# Fitting a nanobody to ComA operon protein 2

A surface that mixes carboxylates with aliphatic side chains poses a double problem: a binder must cover the nonpolar groups without stripping water from charges that it cannot pair. The site considered here, on ComA operon protein 2 from Actinomycetota, is such a surface, and the binder is a nanobody (VHH).

Target sequence: MEIDPKNFPRDGFLELLGVEVIDLTPERCEVRLEINDTHHQPYGIVHGGVYCTLAESAASVGAVMAIGGKPAVGMSNHTDFLRSMREGTITAVATPIHVGRSSQLWEVDMTDQEGRKVAQSKVRLFNLPDGVAD

Starting nanobody: QVQLVESGGGLVQAGGSLRLSCAASGLKFILYNMGWFRQAPGKEREFVAAIILGGITKYADSVKGRFTISRDNSKNTQYLQMNSLKPEDTAVYYCAAVNLLPRMREERIHYWGQGTQVTVSS

Here is the predicted structure of the unmutated complex.
Amino acid sequence: MEIDPKNFPRDGFLELLGVEVIDLTPERCEVRLEINDTHHQPYGIVHGGVYCTLAESAASVGAVMAIGGKPAVGMSNHTDFLRSMREGTITAVATPIHVGRSSQLWEVDMTDQEGRKVAQSKVRLFNLPDGVAD
Amino acid sequence: QVQLVESGGGLVQAGGSLRLSCAASGLKFILYNMGWFRQAPGKEREFVAAIILGGITKYADSVKGRFTISRDNSKNTQYLQMNSLKPEDTAVYYCAAVNLLPRMREERIHYWGQGTQVTVSS
């Protein structure tokens, strides 16, 4: 298959998954995902990687806001999968555990559309030095 | 209801400058990456510039070095400073808003402004 670079999809990973920020303050980031077929693993439940991605996204946005809009990048992501899902909406809420000069630690709680806990994460981020491209 | 209202367009001589503004209402501004697209007569609408999470700016190659995007969250407004304007910059310029996580692509835009005409004469 020949791929034309002009026609190659330019959507990022989060755009392909459909992750949206619902609420944002320096102390809280809420993201949401409406489950569709692209989120499923072969047995028809939501792929564990989707929860990891939601946690990373919520924590990263929150971390940037916590340091005044400056960039931060993920260092580690530990996600526990607590309840499987097939359909519905996943809501991920990130709150800070520690916001330091060079790094941050965020906790992310994920619930289904009925408020049941489906996953939980700890995400550590590195605060990038001032820079244009990062 | 969400409104994006552009201003600052007009007629300018080649080599001149204009500053476009886009004021947003009816949305929580901080939740959106902001950008500009443009459409010249007989052409498809094309990406011009975006300012995304982290203060990162992106530019189309044709405007890099000449245009500067910025935003003021306290005024719910984004700006496009256009310097060294050329006749090929003539187009309708559209303000665009997309949720923080999606990339600034035309098919992913949540809200569009009505557009403002920029005309650069020889």
């Amino acid at each position: 298959m020949e791929i034309d670079p002009k026609n190659f999809p330019r959507d990022g990973f989060l755009e392909l998954l459909g992750v949206e920020v619902i609420d944002l303050t320096p102390e809280r980031c809420e993201v949401r995902l409406e489950i569709n077929d692209t989120h499923h693993q072969p047995y028809g439940i939501v792929h564990g990687g989707v929860y990891c991605t939601l946690a990373e996204s919520a924590a990263s946005v929150g971390a940037v806001m916590a340091i005044g809009g400056k960039p931060a990048v993920g260092m580690s992501n530990h996600t526990d999968f607590l309840r499987s899902m097939r359909e519905g909406t996943i809501t991920a809420v990130a709150t800070p555990i520690h916001v330091g000069r060079s790094s941050q630690l965020w906790e992310v709680d994920m619930t289904d559309q009925e408020g049941r806990k489906v996953a939980q994460s700890k995400v550590r981020l590195f605060n990038l030095p001032d820079g244009v491209a990062d | 209801q969400v409104q994006l209202v552009e201003s600052g367009g007009g007629l300018v001589q080649a080599g001149g400058s204009l500053r476009l503004s886009c004021a947003a209402s009816g949305l929580k501004f901080i939740l959106y990456n902001m950008g500009w697209f443009r459409q010249a007569p007989g052409k498809e609408r094309e990406f011009v510039a975006a300012i995304i999470l982290g203060g990162i700016t992106k530019y189309a190659d044709s405007v890099k070095g000449r245009f500067t995007i910025s935003r003021d969250n306290s005024k719910n407004t984004q700006y496009l400073q256009m310097n060294s304007l050329k006749p090929e910059d003539t187009a309708v310029y559209y303000c665009a808003a997309v949720n923080l996580l999606p990339r600034m692509r035309e098919e992913r835009i949540h809200y569009w402004g009505q557009g403002t005409q920029v005309t650069v004469s020889s």

All structures and effects on binding are computed predictions, not measurements. Residues are numbered sequentially along each chain, not by an antibody convention. Each variant is made from the running best, initially the starting nanobody, and compared with it.

## K58G

Taken on its own, K58G appears binding-neutral in the prediction. Lys58 in CDR2 has no steady target contact, so removing its side chain probably costs little, although the variant cannot be placed on the target with confidence. The starting design remains the running best.

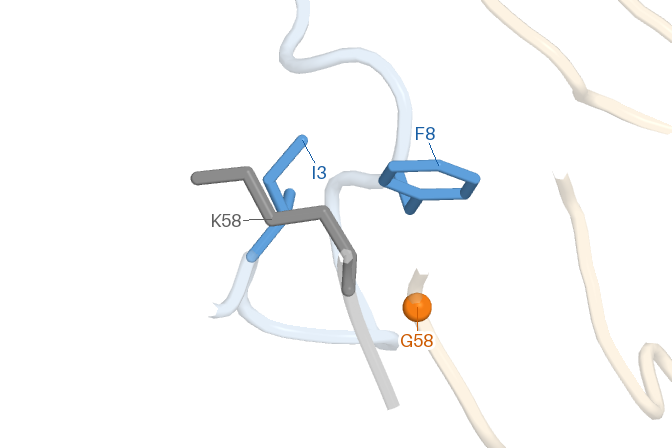
K58G is shown with target Ile3 and Phe8, with the old side chain gray, the new residue orange and target residues blue. Dashes in these pictures mark polar contacts in a single prediction; some don't hold up in repeat predictions, and the text doesn't count them.

## N99F + L101M + R103D

The binder with N99F + L101M + R103D is predicted to underperform the running best. In the original CDR3, Asn99 and Arg103 hydrogen-bond to the backbones of target Val21 and Arg10, respectively, while Leu101 rests against target Leu14 and Val19 through Val21.

The variant's pose is uncertain. Phenylalanine lacks the amide of asparagine, and aspartate could be repelled by target Asp11 and Glu15, but no mutation can be blamed individually. None is kept.

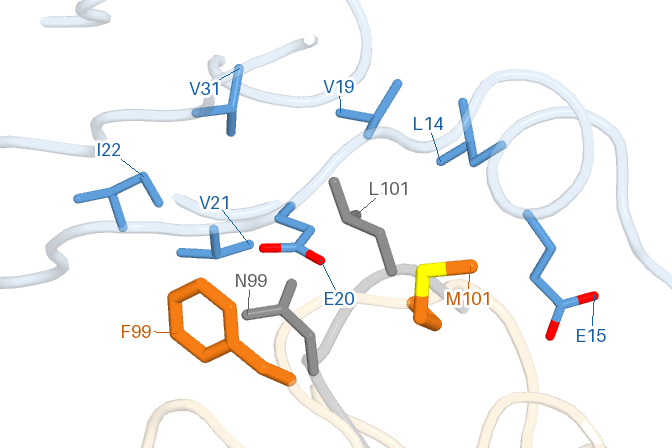
L101M and N99F are laid onto the earlier pose, with target residues including Leu14, Val19, Glu20 and Val21.

## K28R + R103H + R105V

The K28R + R103H + R105V variant is expected to bind more weakly than the running best. Beforehand, Lys28 in CDR1 forms a salt bridge with target Asp23, and CDR3 residues Arg103 and Arg105 both contact target Asp11. The new contacts cannot be assigned reliably, but removing two positive charges beside an acidic loop is a plausible cost. The set is discarded.

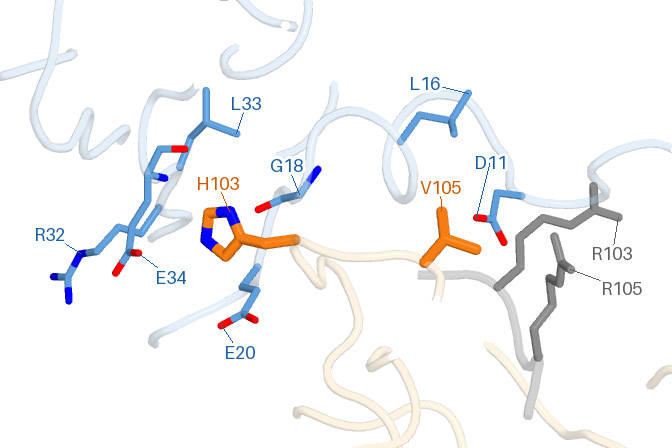
R103H and R105V are laid onto the earlier pose, with target residues including Asp11, Leu16 and Glu20.

## L31I

For the L31I variant, the modelled interface binds better. Leu31 in CDR1 lies against target Ile22, Asp23 and Leu24. Ile31 meets target Val21 and Asp23, and the neighboring binder residue Ile30 gains contact with target Leu24. Leucine and isoleucine are isomers, so the gain probably comes from shape: branching nearer the backbone may suit this target strand. L31I is carried forward.

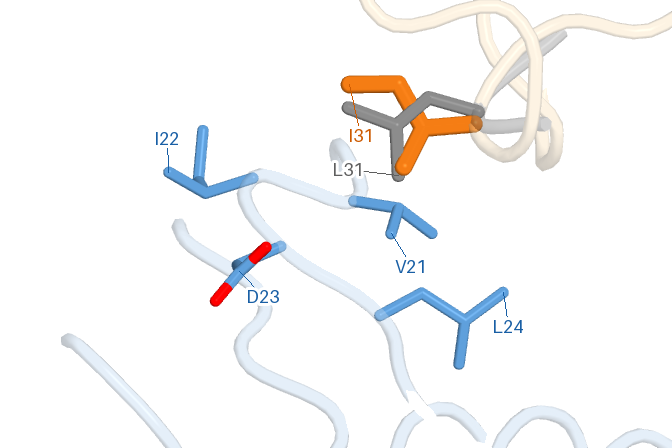
L31I is shown with target Val21, Ile22, Asp23 and Leu24.

## I31T + G55S + R108H

For I31T + G55S + R108H, the predicted outcome is a large loss of affinity. In the running best, Ile31 covers target Val21, Gly55 in CDR2 grazes target Gly69, and Arg108 in CDR3 pairs with target Asp11. No dependable pose emerges for the variant. Threonine offers less nonpolar surface and histidine is mostly uncharged, so both packing and charge pairing may suffer. The running best stands.

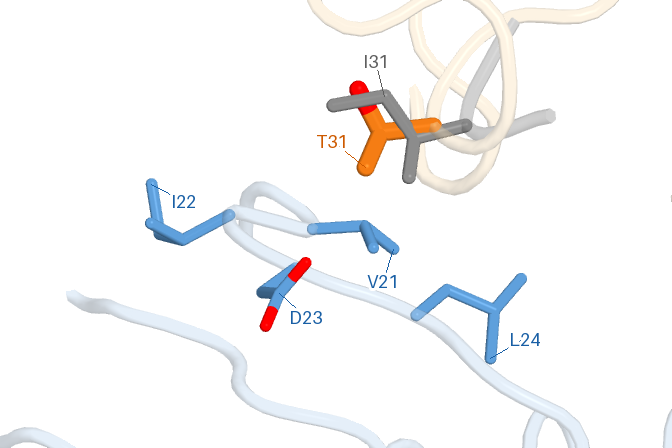
I31T is shown with target Val21 through Leu24.

## I30L + G55Y + R105K

Taken together, I30L + G55Y + R105K appear to disfavor binding in the prediction. Ile30 in CDR1 sits against target Leu24 and Met65, Gly55 lies near target Gly69, and Arg105 engages both Asp11 and the Arg10 backbone of the target. Tyrosine adds considerable bulk, and lysine keeps arginine's charge without its hydrogen-bonding geometry. With the new pose unresolved, however, the cause remains open. The mutations are dropped.

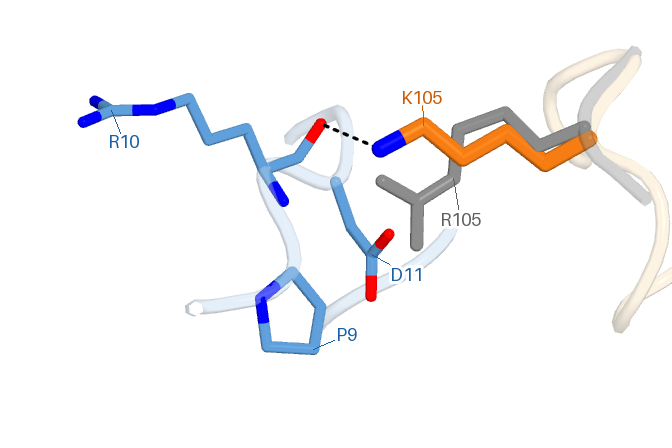
R105K is shown with target Pro9, Arg10 and Asp11.

## I30V + K58G + P102K

The binder with I30V + K58G + P102K is predicted to outbind the running best. Val30 preserves the contacts of Ile30 with target Leu24 and Met65, and position 58 still has no steady partner. In CDR3, Lys102 keeps proline's contact with target Glu15 and adds a salt bridge to target Glu20.

The new ion pair is a reasonable explanation, especially as K58G alone appears neutral, but P102K is not tested separately. All three mutations are carried forward.

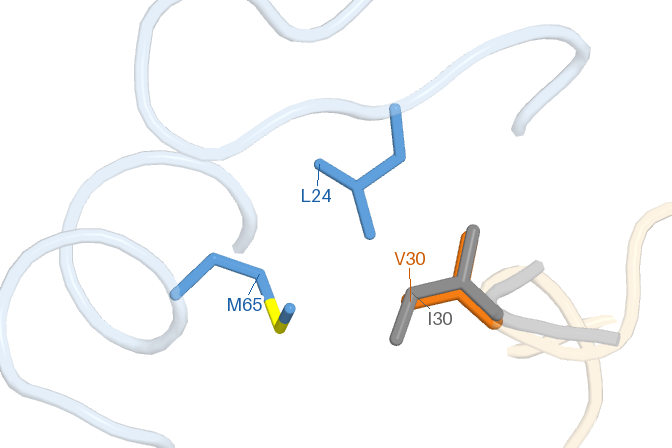
I30V is shown with target Leu24 and Met65.

## V30T + Y59F + R105Q

The V30T + Y59F + R105Q variant is expected to bind on par with the running best. Thr30 only brushes target Leu24, where valine packs against it and Met65, and position 59 in CDR2 has no steady contact either way. Binder positions 105 and 108 both lose their salt bridges to target Asp11. Gln105 instead skims target Lys6 and Asn7, while Arg108 gains contact with target Glu15. These contacts do not explain why the losses are tolerated. The variant is not adopted.

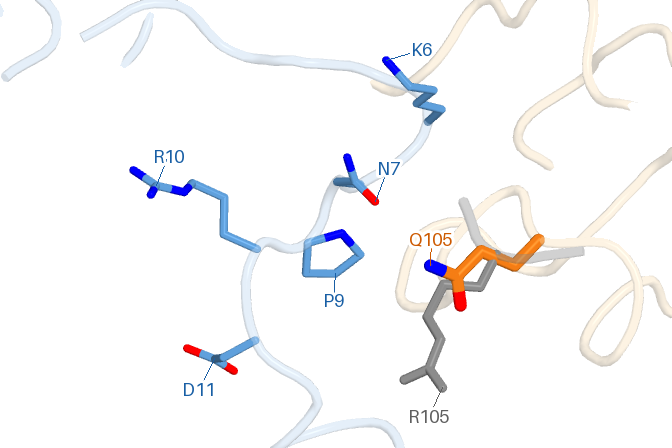
R105Q is shown with target Lys6, Asn7, Pro9, Arg10 and Asp11.

## L100F

For the L100F variant, the modelled interface binds far worse. Leu100 in CDR3 lightly touches target Val21, Leu24 and Val61, and Phe100 makes similarly slight contact with target Val21, Val61 and Met65. Binder Arg103 even gains contact with target Asp11, so the contacts leave the penalty unexplained. The larger, rigid ring may fit the loop poorly. Leu100 stays.

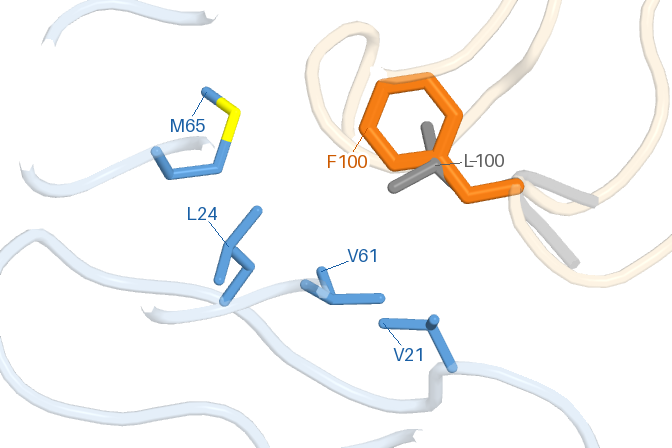
L100F is shown with target Val21, Leu24, Val61 and Met65.

## R108K

For R108K, the predicted outcome is no change in affinity. Lysine reproduces arginine's salt bridge from CDR3 to target Asp11, which suggests that either cation serves. A backbone hydrogen bond also appears between binder Thr57 and target Ile3, without evident benefit. Arg108 is retained.

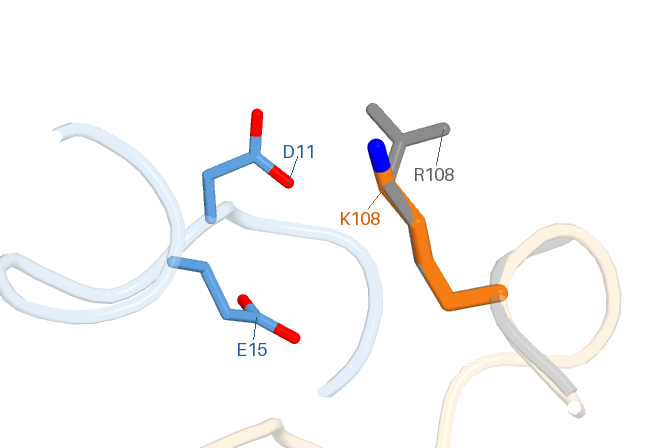
R108K is shown with target Asp11 and Glu15.

## L53M + L101T + H110D

Taken together, L53M + L101T + H110D are predicted to favor binding strongly. Met53 in CDR2 covers target Val61 and Val64, as leucine does. In CDR3, Thr101 gives up leucine's contact with target Val21 but keeps Leu14, Val19 and Glu20, and adds a hydrogen bond to the Val19 backbone. Asp110 loses histidine's glancing contact with target Glu20.

Elsewhere, binder Phe47, Ile52 and Arg108 gain contacts with target Asp4, Ile3 and Glu15, respectively, while Lys102 loses its salt bridge to target Glu20. Threonine may suit this strand because it offers a hydroxyl for the backbone and a methyl for packing, but the credit belongs to the whole set. All three mutations are carried forward.

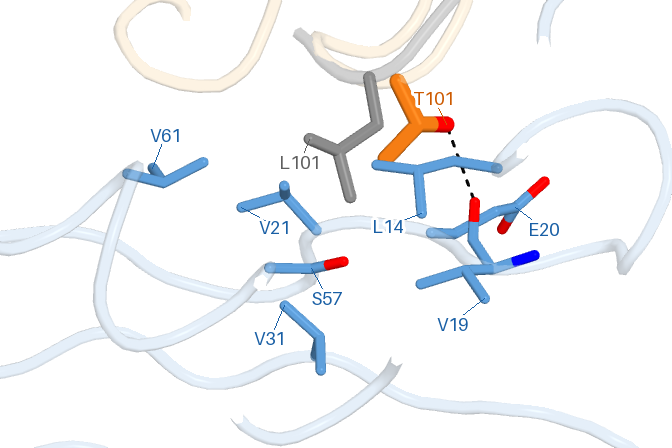
L101T is shown with target residues including Leu14, Val19, Glu20 and Val21.

## V30T + G54A + M104P

The binder with V30T + G54A + M104P is predicted to fall far short of the running best. Thr30 loosens valine's contact with target Leu24. In CDR2, Gly54 grazes target Val64 and Gly69, and Ala54 only the latter. In CDR3, Pro104 rests on target Phe8, whereas methionine just reaches target Pro5.

Because V30T is tolerated in an earlier combination, suspicion falls on the other two mutations, both of which restrict backbone conformation, though neither is isolated. None is kept.

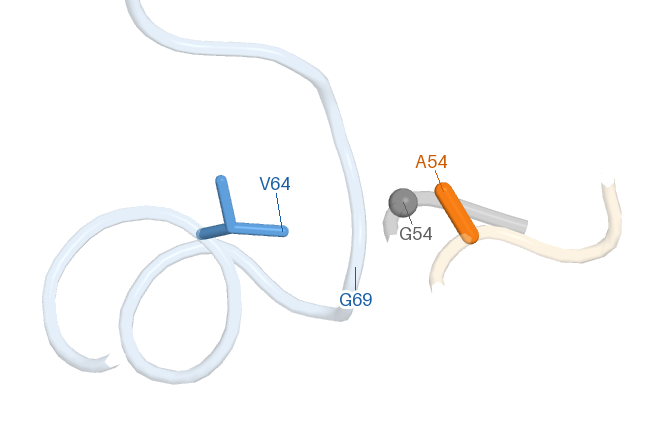
G54A is shown with target Val64 and Gly69.

## I52G

The I52G variant is expected to show weaker binding than the running best. Ile52 in CDR2 packs against target Ile3, and glycine has no side chain to do so. Binder Phe47 and Arg105 also lose packing against target Asp4 and Arg10, respectively, although Met53 gains target Met65. Ile52 probably helps to seat the target's N-terminal loop, and it is retained.

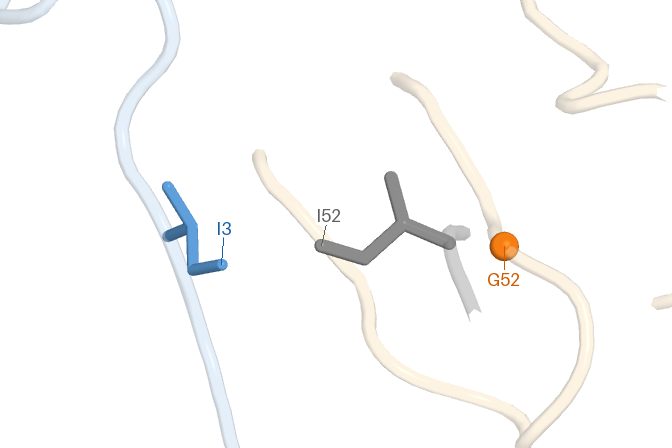
I52G is shown with target Ile3.

## R108K in the Thr101 background

For this R108K variant, the modelled interface binds no differently. Arg108 now forms salt bridges with both Asp11 and Glu15 of the target, whereas lysine pairs only with Asp11. The added reach to Glu15 therefore seems dispensable. The running best keeps arginine.

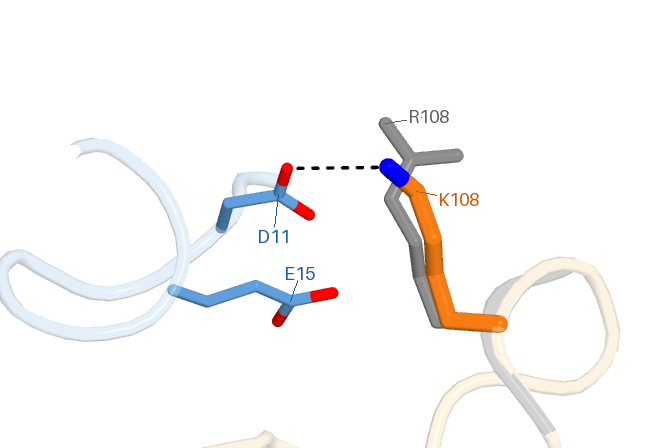
R108K is shown with target Asp11 and Glu15.

## L100F in the Thr101 background

For L100F, the predicted outcome is again a large loss of affinity. Leu100 rests on target Val21, and Phe100 adds target Leu24, while framework Phe47 of the binder loses target Asp4. A penalty in two backgrounds suggests that the ring's shape is unsuitable, even when it touches more of the target. Leu100 stays.

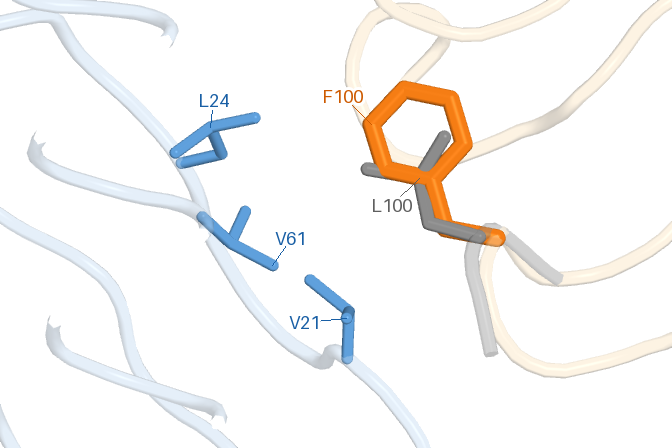
L100F is shown with target Val21, Leu24 and Val61.

## K28N + M53V + I56V

Taken together, K28N + M53V + I56V are predicted to disfavor binding strongly. Neutral Asn28 forfeits lysine's salt bridge to target Asp23. The shorter Val53 leaves target Val61 and Val64 and only skims Met65, while position 56 in CDR2 remains in marginal contact with target Ile3. Binder Val30 also loses target Leu24, though Leu100 gains target Val61. Lost charge pairing and lost packing may both contribute, and the set is discarded.

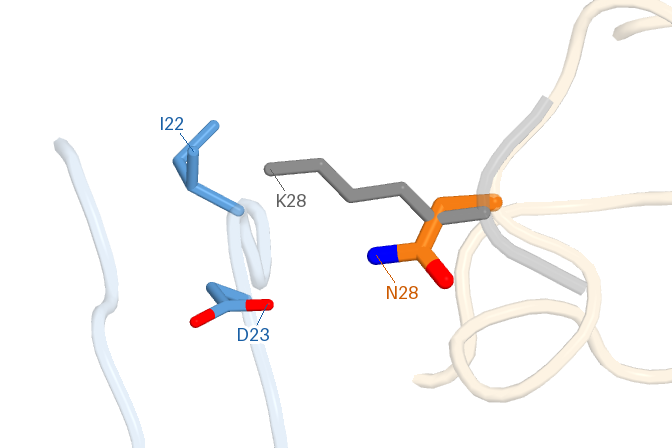
K28N is shown with target Ile22 and Asp23.

## The final design and the target's preferences

The best design overall carries I30V + L31I + L53M + K58G + L101T + P102K + H110D. Its interface is modelled with confidence, and it is predicted to bind far better than the starting nanobody.

Final sequence: QVQLVESGGGLVQAGGSLRLSCAASGLKFVIYNMGWFRQAPGKEREFVAAIIMGGITGYADSVKGRFTISRDNSKNTQYLQMNSLKPEDTAVYYCAAVNLTKRMREERIDYWGQGTQVTVSS

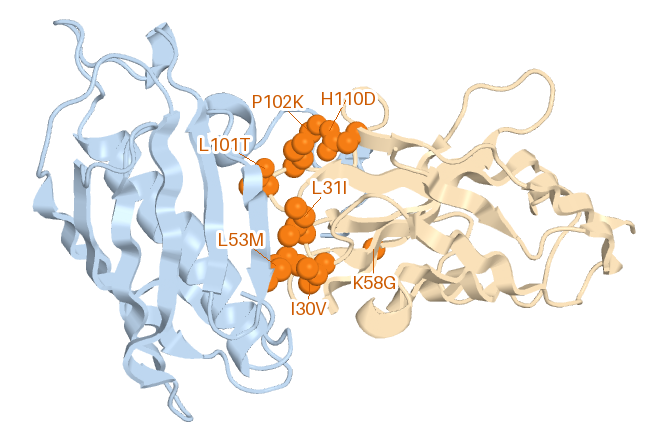
The final complex is shown with the target pale blue, the binder pale orange and the side chains that differ from the start as orange spheres.

The predictions favor a binder that follows the target from Val19 to Leu24 with compact side chains. Binder Val30, Ile31 and Leu100 supply aliphatic packing, while Asn99 and Thr101 hydrogen-bond to the target backbone. In CDR2, nonpolar side chains are favored at position 52, against target Ile3, and at position 53, with enough length to reach target Val61 and Val64.

Around this core, the favored designs meet acids with cations: binder Lys28 pairs with target Asp23, and Arg105 and Arg108 with target Asp11. The latter pairing has some latitude, since lysine serves at 108 and glutamine is tolerated at 105 in one combination. Framework Asp61 and Lys64 add salt bridges to target Lys6 and Glu2.

The clearest things to avoid are phenylalanine at binder position 100 and glycine at 52. With less certainty, because the mutations come in groups, the predictions also argue against replacing Arg103, making position 31 polar, or restricting the backbone at 54 and 104.